Client: What is the target?

Consultant: It is a Streptomyces protein containing a glycosylhydrolase-like jelly roll fold domain, and the sequence may cover just one domain. The site combines strands with neighbouring loops.

Client: This is the target sequence: MYRAAKDGVRVPLDLEPYQTAVVVVRGGHRERPHLTESTVPVLSVERHGPVLRATVEASEAGTHRLVGTDGGHRYHGTVRVDDPLAPVPVDGDWRLTFEREGAQPVTAPLGSWTEHDALFSGSGTYTTDIDVDAVRLRDRRVLLDLGDVRDVAEVTVNGTVLPPLLWAPFVADVTGHVTAGRNTLRVRVANTLSNERKKPLPSGLLGPVTLRFRRRTTVELRRA

And this is the starting minibinder: QEFDFEREIERFKKLAEKIMHRASKGSSEKERKEDVQMVKDFFKEFKKSLKKSGSDDFDEEFEIMQEFVVKILIALAFSKKQ

Folding the sequences together gives this model.
Amino acid sequence: MYRAAKDGVRVPLDLEPYQTAVVVVRGGHRERPHLTESTVPVLSVERHGPVLRATVEASEAGTHRLVGTDGGHRYHGTVRVDDPLAPVPVDGDWRLTFEREGAQPVTAPLGSWTEHDALFSGSGTYTTDIDVDAVRLRDRRVLLDLGDVRDVAEVTVNGTVLPPLLWAPFVADVTGHVTAGRNTLRVRVANTLSNERKKPLPSGLLGPVTLRFRRRTTVELRRA
Amino acid sequence: QEFDFEREIERFKKLAEKIMHRASKGSSEKERKEDVQMVKDFFKEFKKSLKKSGSDDFDEEFEIMQEFVVKILIALAFSKKQ
Repeated sequence: MYRAAKDGVRVPLDLEPYQTAVVVVRGGHRERPHLTESTVPVLSVERHGPVLRATVEASEAGTHRLVGTDGGHRYHGTVRVDDPLAPVPVDGDWRLTFEREGAQPVTAPLGSWTEHDALFSGSGTYTTDIDVDAVRLRDRRVLLDLGDVRDVAEVTVNGTVLPPLLWAPFVADVTGHVTAGRNTLRVRVANTLSNERKKPLPSGLLGPVTLRFRRRTTVELRRA
Repeated sequence: QEFDFEREIERFKKLAEKIMHRASKGSSEKERKEDVQMVKDFFKEFKKSLKKSGSDDFDEEFEIMQEFVVKILIALAFSKKQ
């Protein structure tokens, strides 16, 4: 990793006392293409002949402006995002099943599972279905934002288990797992052993749970 | 070389992400035991570094990292019985 400076580059090195590193520097008179101004997050910038091409990820509709450079020339571009990107709440009832013998499902809005068993420590599984319009999935990264989770969550989308989430932000990338139409979401939550005897703490999937959309698109930047 | 608690947290989070990714694909019992050992080894080295640092915040920093360790061990139990 490096960072450009006015008269060179800075390269961070982290060496232990008896370590040696070899750094190979190749000469060049231009910086690698990059953006200096952007109203949207930038994933990459590459030179394509006389233009720069940036891949960006918008979370809001509208016109977004970009300014870039290759060290010698200034480039600019805009991109219009007309797609619906407003978040979609997952705000219906969920079916909660505690992972213990004899447990029966409870259907309720999200909240602390201490409302149902004040001293339970262990795992519970929240299940719901969501209907997603095809227009919301085209050319998009889709994120399932679980909101507040106490304390560890594992998301399963349509039968596919995703990596567990251990700390905030409790956001799972569900791109390619959520499909048009009906989707089944499962969120398995375990609390830590902090629900000690006579000291119940909020536990479970507290929410709010929201689908969020990121429109990935490519922008050509032209020399000013 | 110098102890930096925030850097240790970031190093642990990177380790945890790799372990959680592996777990989501269906770890064997052997792989899970190896991952548990990696977490235990990290915590052991963390404790050594924290002690060497002479931190006035030893108890707090120890408890924070211990909580992270507990969370990943709980998450590894999600895939038990495969």

How do they meet?

Consultant: Binder helices 1 and 3 lie against the target loop that carries Pro164, Leu166 and Trp167. Helix 3 also reaches the target strands around Val152 and Arg188. All structures and outcomes here come from computation, not from an assay.

Client: What happens to binding if we go with Phe68Met/Gln82His?

Consultant: It is predicted to improve, so this becomes the working design. In helix 3, Met68 rests on target Trp167 as phenylalanine did, and its flexible chain may fit the ring better. Loop position 82 has no lasting contact before or after. Neither edit can take the credit alone.

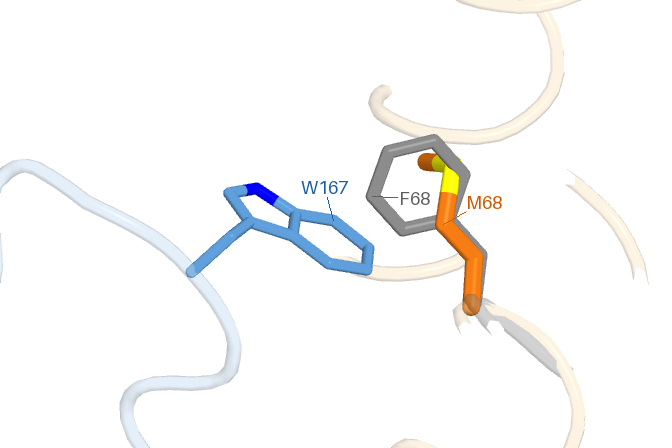
Phe68Met beside target Trp167, with the old side chain gray, the new one orange and target residues blue. Each close-up shows one of several predicted models, with close polar atoms joined by dashes; the text counts only contacts that most of the models share.

Client: Is the Lys13Ile/Met20Val/His21Trp/Ser24Thr variant a stronger binder than the working design?

Consultant: No, it is predicted to be far weaker, with no reliable placement on the target. These helix 1 positions face the target loop: Lys13 at Trp167, Met20 at Pro164 and Leu166, His21 grazing Pro163, and Ser24 at Leu162 and Pro163. Shorter, branched side chains at 13 and 20 may not reach their partners.

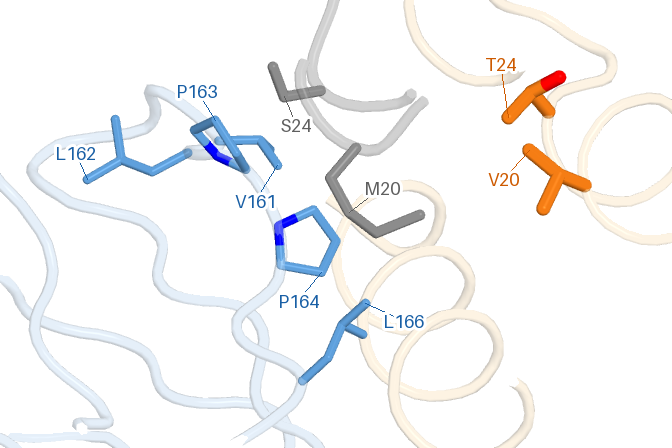
Ser24Thr and Met20Val laid onto the earlier design's pose, beside target Val161 to Pro164 and Leu166.

Client: Tell me whether Ala16Phe/Phe78Trp affects how the binder binds the target.

Consultant: It seems to: predicted binding weakens. Phe16 adds target Leu166 to its Trp167 contact. Trp78 keeps phenylalanine's strand contacts and hydrogen-bonds to target Ser123, but loses the backbone bond to Arg188. Helix 3 gains contacts while binder Phe12, Met20 and Ser24 each lose a partner, suggesting that the added bulk tilts helix 1 away.

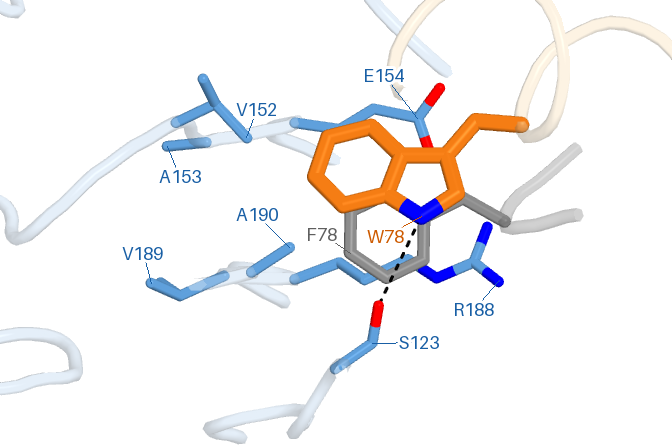
Phe78Trp among target Ser123, Val152, Glu154, Arg188 and Ala190.

Client: If Lys48Glu were the only difference from the working design, would binding remain the same?

Consultant: Yes, it is expected to stay about the same. Position 48, in helix 2, makes no persistent target contact with either charge. We keep lysine.

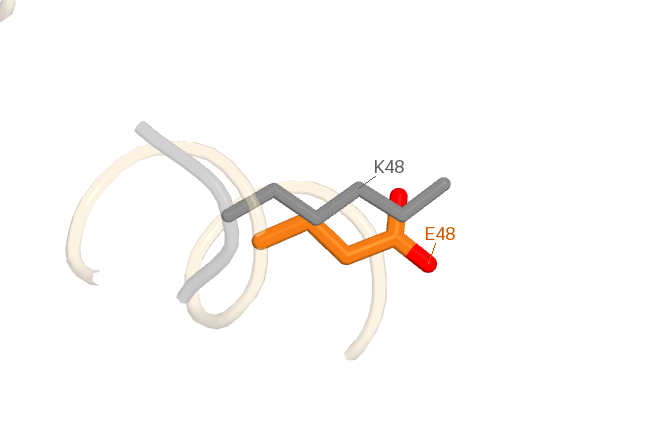
Lys48Glu, with no target residue close enough to draw.

Client: What does Met68Gln/Phe78Arg do to binding?

Consultant: Predicted binding gets much weaker, and the binder has no dependable position. Both edits put polar groups where hydrophobic ones lay, Met68 against target Trp167 and Phe78 across the strands. Arginine could also be repelled by target Arg188.

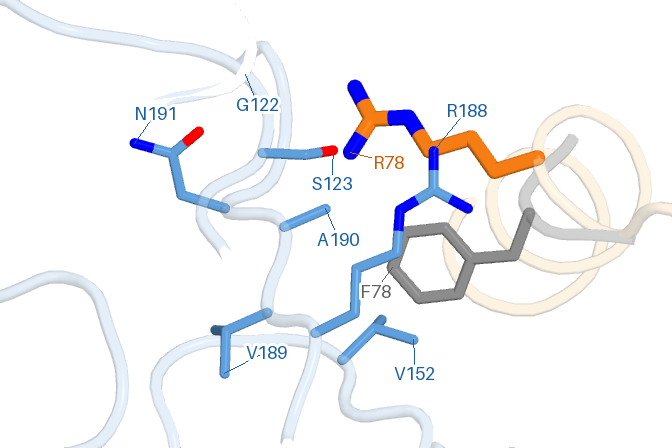
Phe78Arg laid onto the earlier design's pose, near target Ser123, Val152, Arg188 and Ala190.

Client: Does the Lys71Met/Ile72Met candidate bind more strongly than the working design?

Consultant: No, far more weakly in the prediction, which leaves its placement uncertain. In helix 3, Lys71 lies along target Val152 and Leu166 and hydrogen-bonds to the Leu166 backbone, while Ile72 meets the same leucine. Methionine lacks lysine's amino group and reshapes position 72, and either change could matter.

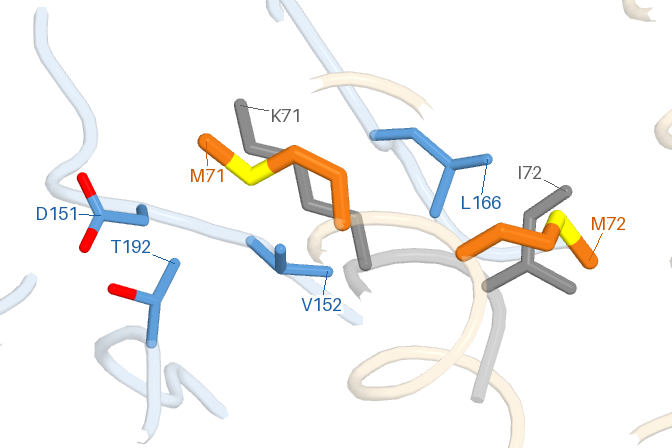
Lys71Met and Ile72Met near target Asp151, Val152, Leu166 and Thr192.

Client: Tell me whether Lys13Met/Met20Leu/Ile72Val/Phe78Met affects binding.

Consultant: It appears to: modelled binding weakens. Positions 13, 20 and 72 keep their partners, but Met78 lets go of target Val152, Glu154 and Val189, holding only Arg188 and Ala190. Binder Phe12 and Ser24 also lose contacts. A thin chain probably covers the strands less well than a ring, though the other edits may contribute.

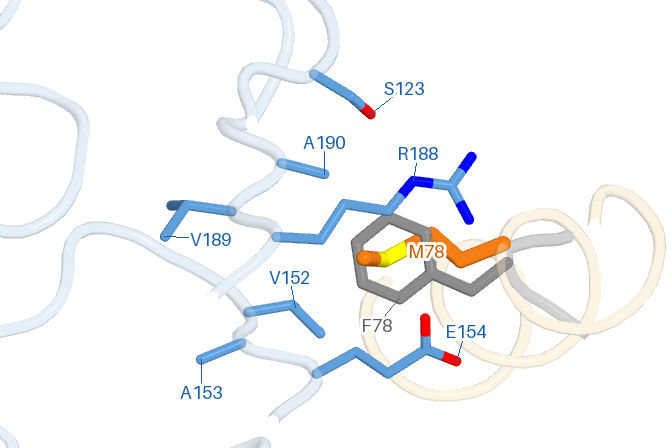
Phe78Met facing target Val152, Glu154, Arg188, Val189 and Ala190.

Client: With Lys13Tyr/Met20Leu/Lys71Phe/Ile74Ser, would binding remain the same?

Consultant: No, it is predicted to fall sharply, and no trustworthy arrangement emerges. Rings replace the flexible lysines beside target Trp167 and Leu166, leucine shortens the reach toward Pro164, and serine removes the hydrophobic bulk against Thr192. Any of these could be responsible.

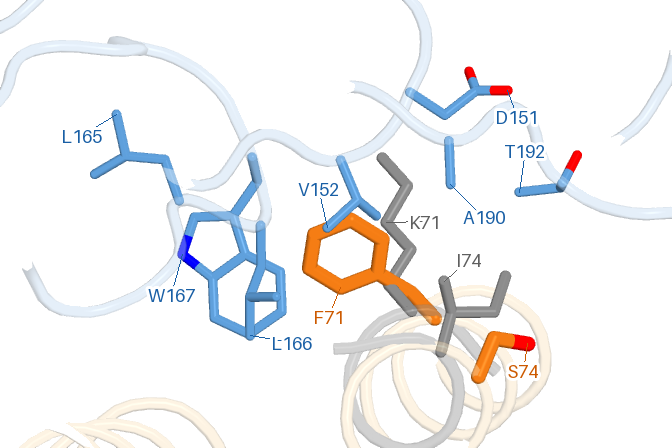
Lys71Phe and Ile74Ser laid onto the earlier design's pose, near target Val152, Leu166, Trp167 and Thr192.

Client: What happens if we go with Ala16Pro/Ala75Leu?

Consultant: Computed binding gets much weaker. The alanines sit against target Trp167 and Pro164 respectively, and both replacements also reach Leu166. Yet binder Phe12, Met20 and Ser24 each lose a contact. Proline may distort helix 1, and leucine may prop the binder off the loop.

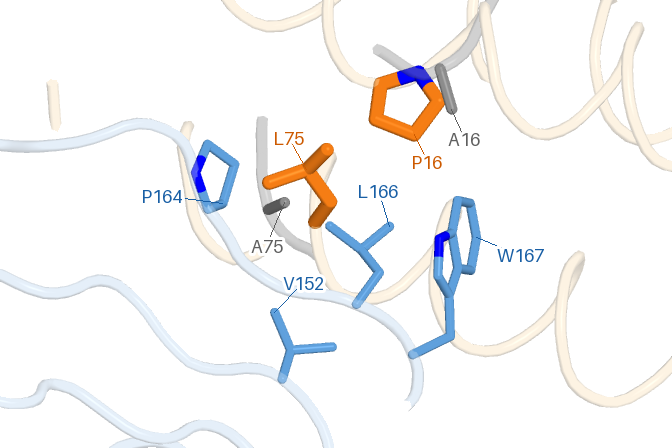
Ala75Leu and Ala16Pro beside target Val152, Pro164, Leu166 and Trp167.

Client: Is Met68Trp/Ile74Gln a stronger binder than the working design?

Consultant: No, it is predicted to be much weaker, without a credible docked position. Tryptophan may be too large where Met68 meets target Trp167, and glutamine brings a polar amide where Ile74 meets target Thr192.

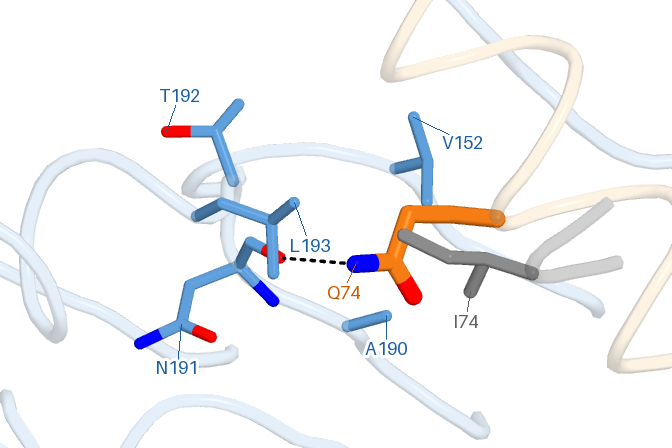
Ile74Gln near target Val152, Ala190 and Thr192.

Client: Tell me whether Ile72Val on its own affects binding.

Consultant: It seems to: predicted binding improves, and the edit joins the working design. Valine is one carbon smaller and only brushes target Leu166, where isoleucine pressed against it. The contacts don't explain the gain, but it suggests that the earlier candidate containing Val72 suffered from its other edits.

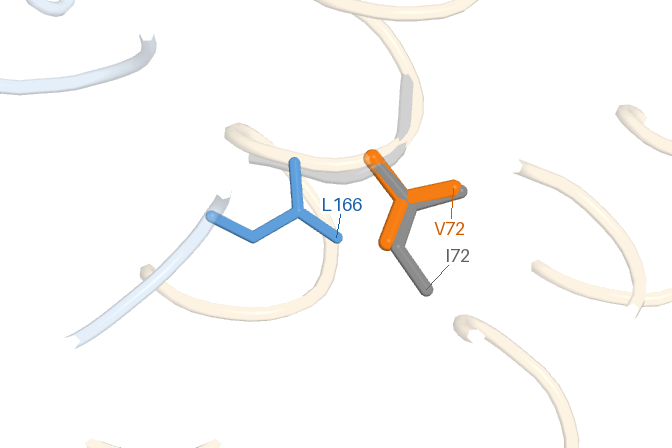
Ile72Val beside target Leu166.

Client: If Ser24Thr were the only difference, would binding remain the same?

Consultant: Yes, the prediction is roughly unchanged, so serine stays. Threonine keeps the contacts with target Leu162 and Pro163, and binder His82 picks up target Val161. The extra methyl seems tolerated, which points to the other edits in the earlier helix 1 candidate.

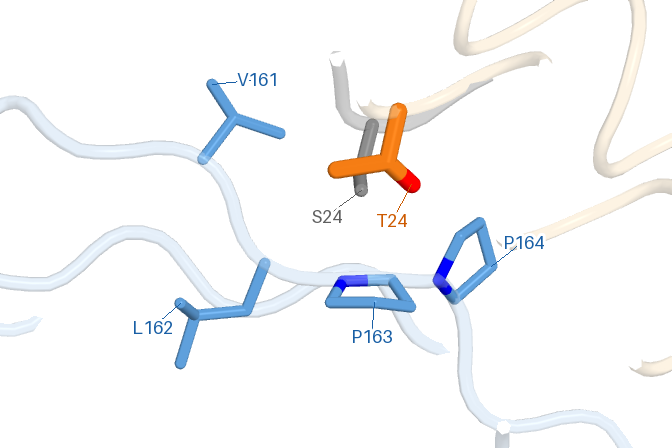
Ser24Thr beside target Val161 to Pro164.

Client: What happens to binding with Ile9Leu/Gln66Lys/Ala75Gly/Leu76Ile?

Consultant: It is predicted to improve, and we carry them all forward. Positions 9, 66 and 76 have no sustained target contact either way. Gly75 only skims target Pro164 and Leu166, while binder Val72 now settles against Leu166 and Trp167, and Ser24 reaches Val161. Binder Glu67 no longer sits near the like charge of target Asp151, though Lys71 loses its backbone hydrogen bond. Removing alanine's methyl may let the helix sit closer, but no candidate isolates that edit.

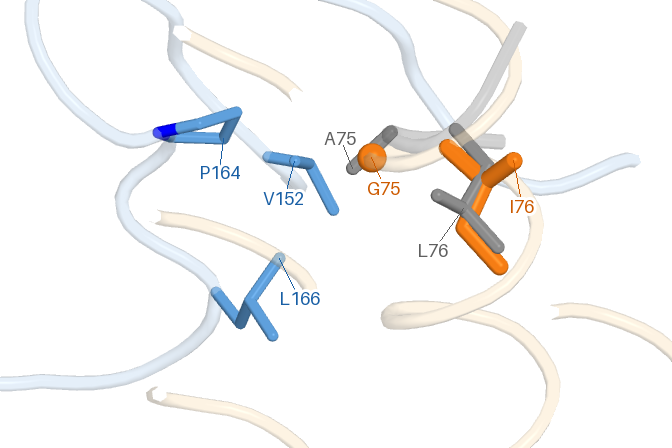
Ala75Gly and Leu76Ile, with target Val152, Pro164 and Leu166.

Client: Is the Val72Ile variant a stronger binder than this working design?

Consultant: No, they are predicted to be about equivalent, and valine stays. Both touch target Leu166 and Trp167, and with isoleucine, binder Lys81 is no longer close to the like-charged target Arg188. Valine's earlier advantage apparently depends on the surrounding sequence.

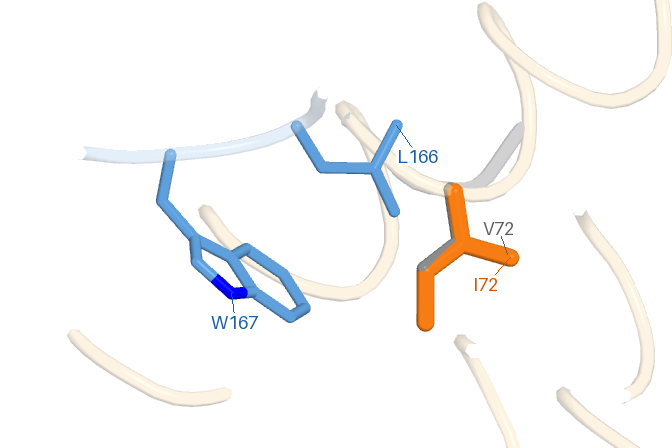
Val72Ile beside target Leu166 and Trp167.

Client: Tell me whether Lys81Ser affects binding.

Consultant: It doesn't appear to in the predictions, so lysine remains. At the end of helix 3, Lys81 forms a salt bridge with target Glu99 but lies against positively charged Arg188. Serine gives up both and hydrogen-bonds to Arg188, plausibly an even trade.

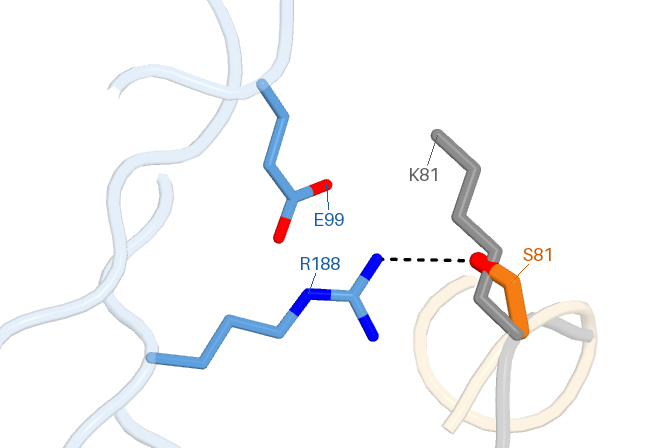
Lys81Ser near target Glu99 and Arg188.

Client: Would binding remain the same with Lys13Val/His21Met/Val70Ser/Phe78Asp?

Consultant: No, it is expected to drop steeply. Val13 hardly reaches target Trp167, Met21 meets Pro163 more fully, and Ser70 loses a faint touch on Thr192. Asp78 gains a salt bridge with target Arg188 and a hydrogen bond to Ser123, but approaches negative Glu99 and gives up the ring's broad coverage. Binder Ile74 also loses target Val152. The polar gains probably cannot repay the lost packing.

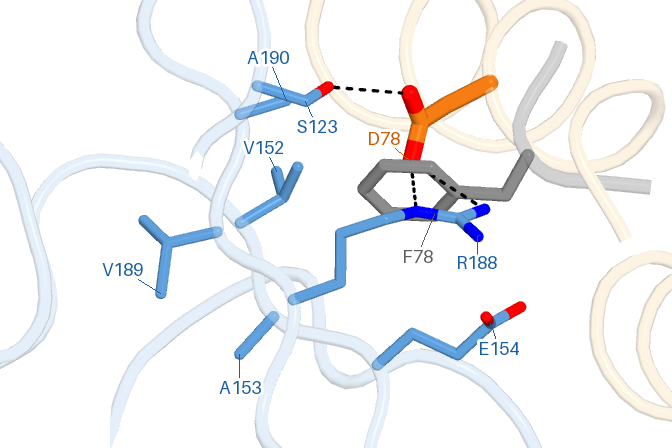
Phe78Asp among target Ser123, Val152, Glu154, Arg188 and Ala190.

Client: Which design comes out best overall?

Consultant: The working design with Ile9Leu/Gln66Lys/Phe68Met/Ile72Val/Ala75Gly/Leu76Ile/Gln82His. It is predicted to bind far better than the start, with a confidently modelled interface in which binder His82 now hydrogen-bonds to target Glu154.

Its sequence is: QEFDFERELERFKKLAEKIMHRASKGSSEKERKEDVQMVKDFFKEFKKSLKKSGSDDFDEEFEIMKEMVVKVLIGIAFSKKH

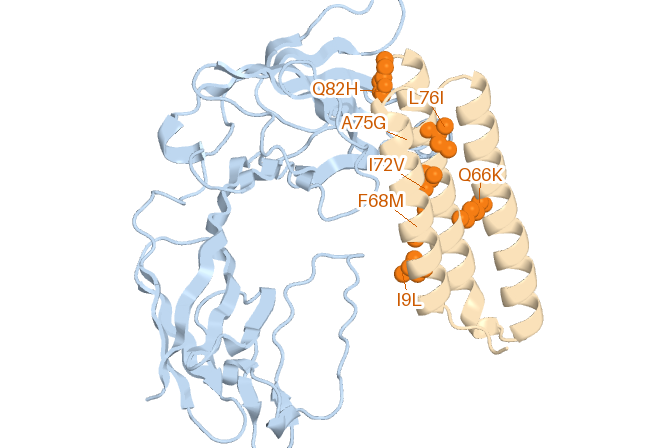
The whole final complex, with the target pale blue, the binder pale orange and side chains that differ from the start as orange spheres.

Client: So what does this target want from a binder?

Consultant: The predictions favor close, largely hydrophobic packing over two patches. On the target loop from Val161 to Trp167, that means long, flexible binder residues (Lys13, Met20, Met68 and Lys71), small ones at 16, 24 and 75, and valine or isoleucine at 72. On the target strands, they favor binder Ile74 against Val152, and Phe78 spread across Val152, Glu154, Arg188 and Ala190 with a backbone hydrogen bond to Arg188. Binder position 81 accepts lysine or serine, and 48 takes either charge.

They disfavor added bulk at binder positions 16, 68 and 75, proline within helix 1, polar residues at 68 and 74, and replacing Lys13, Met20, Lys71 or Phe78. Those warnings all come from combined edits, so individual blame is uncertain. Extra contacts at one spot are no guarantee of better predicted binding when others are lost along the helices.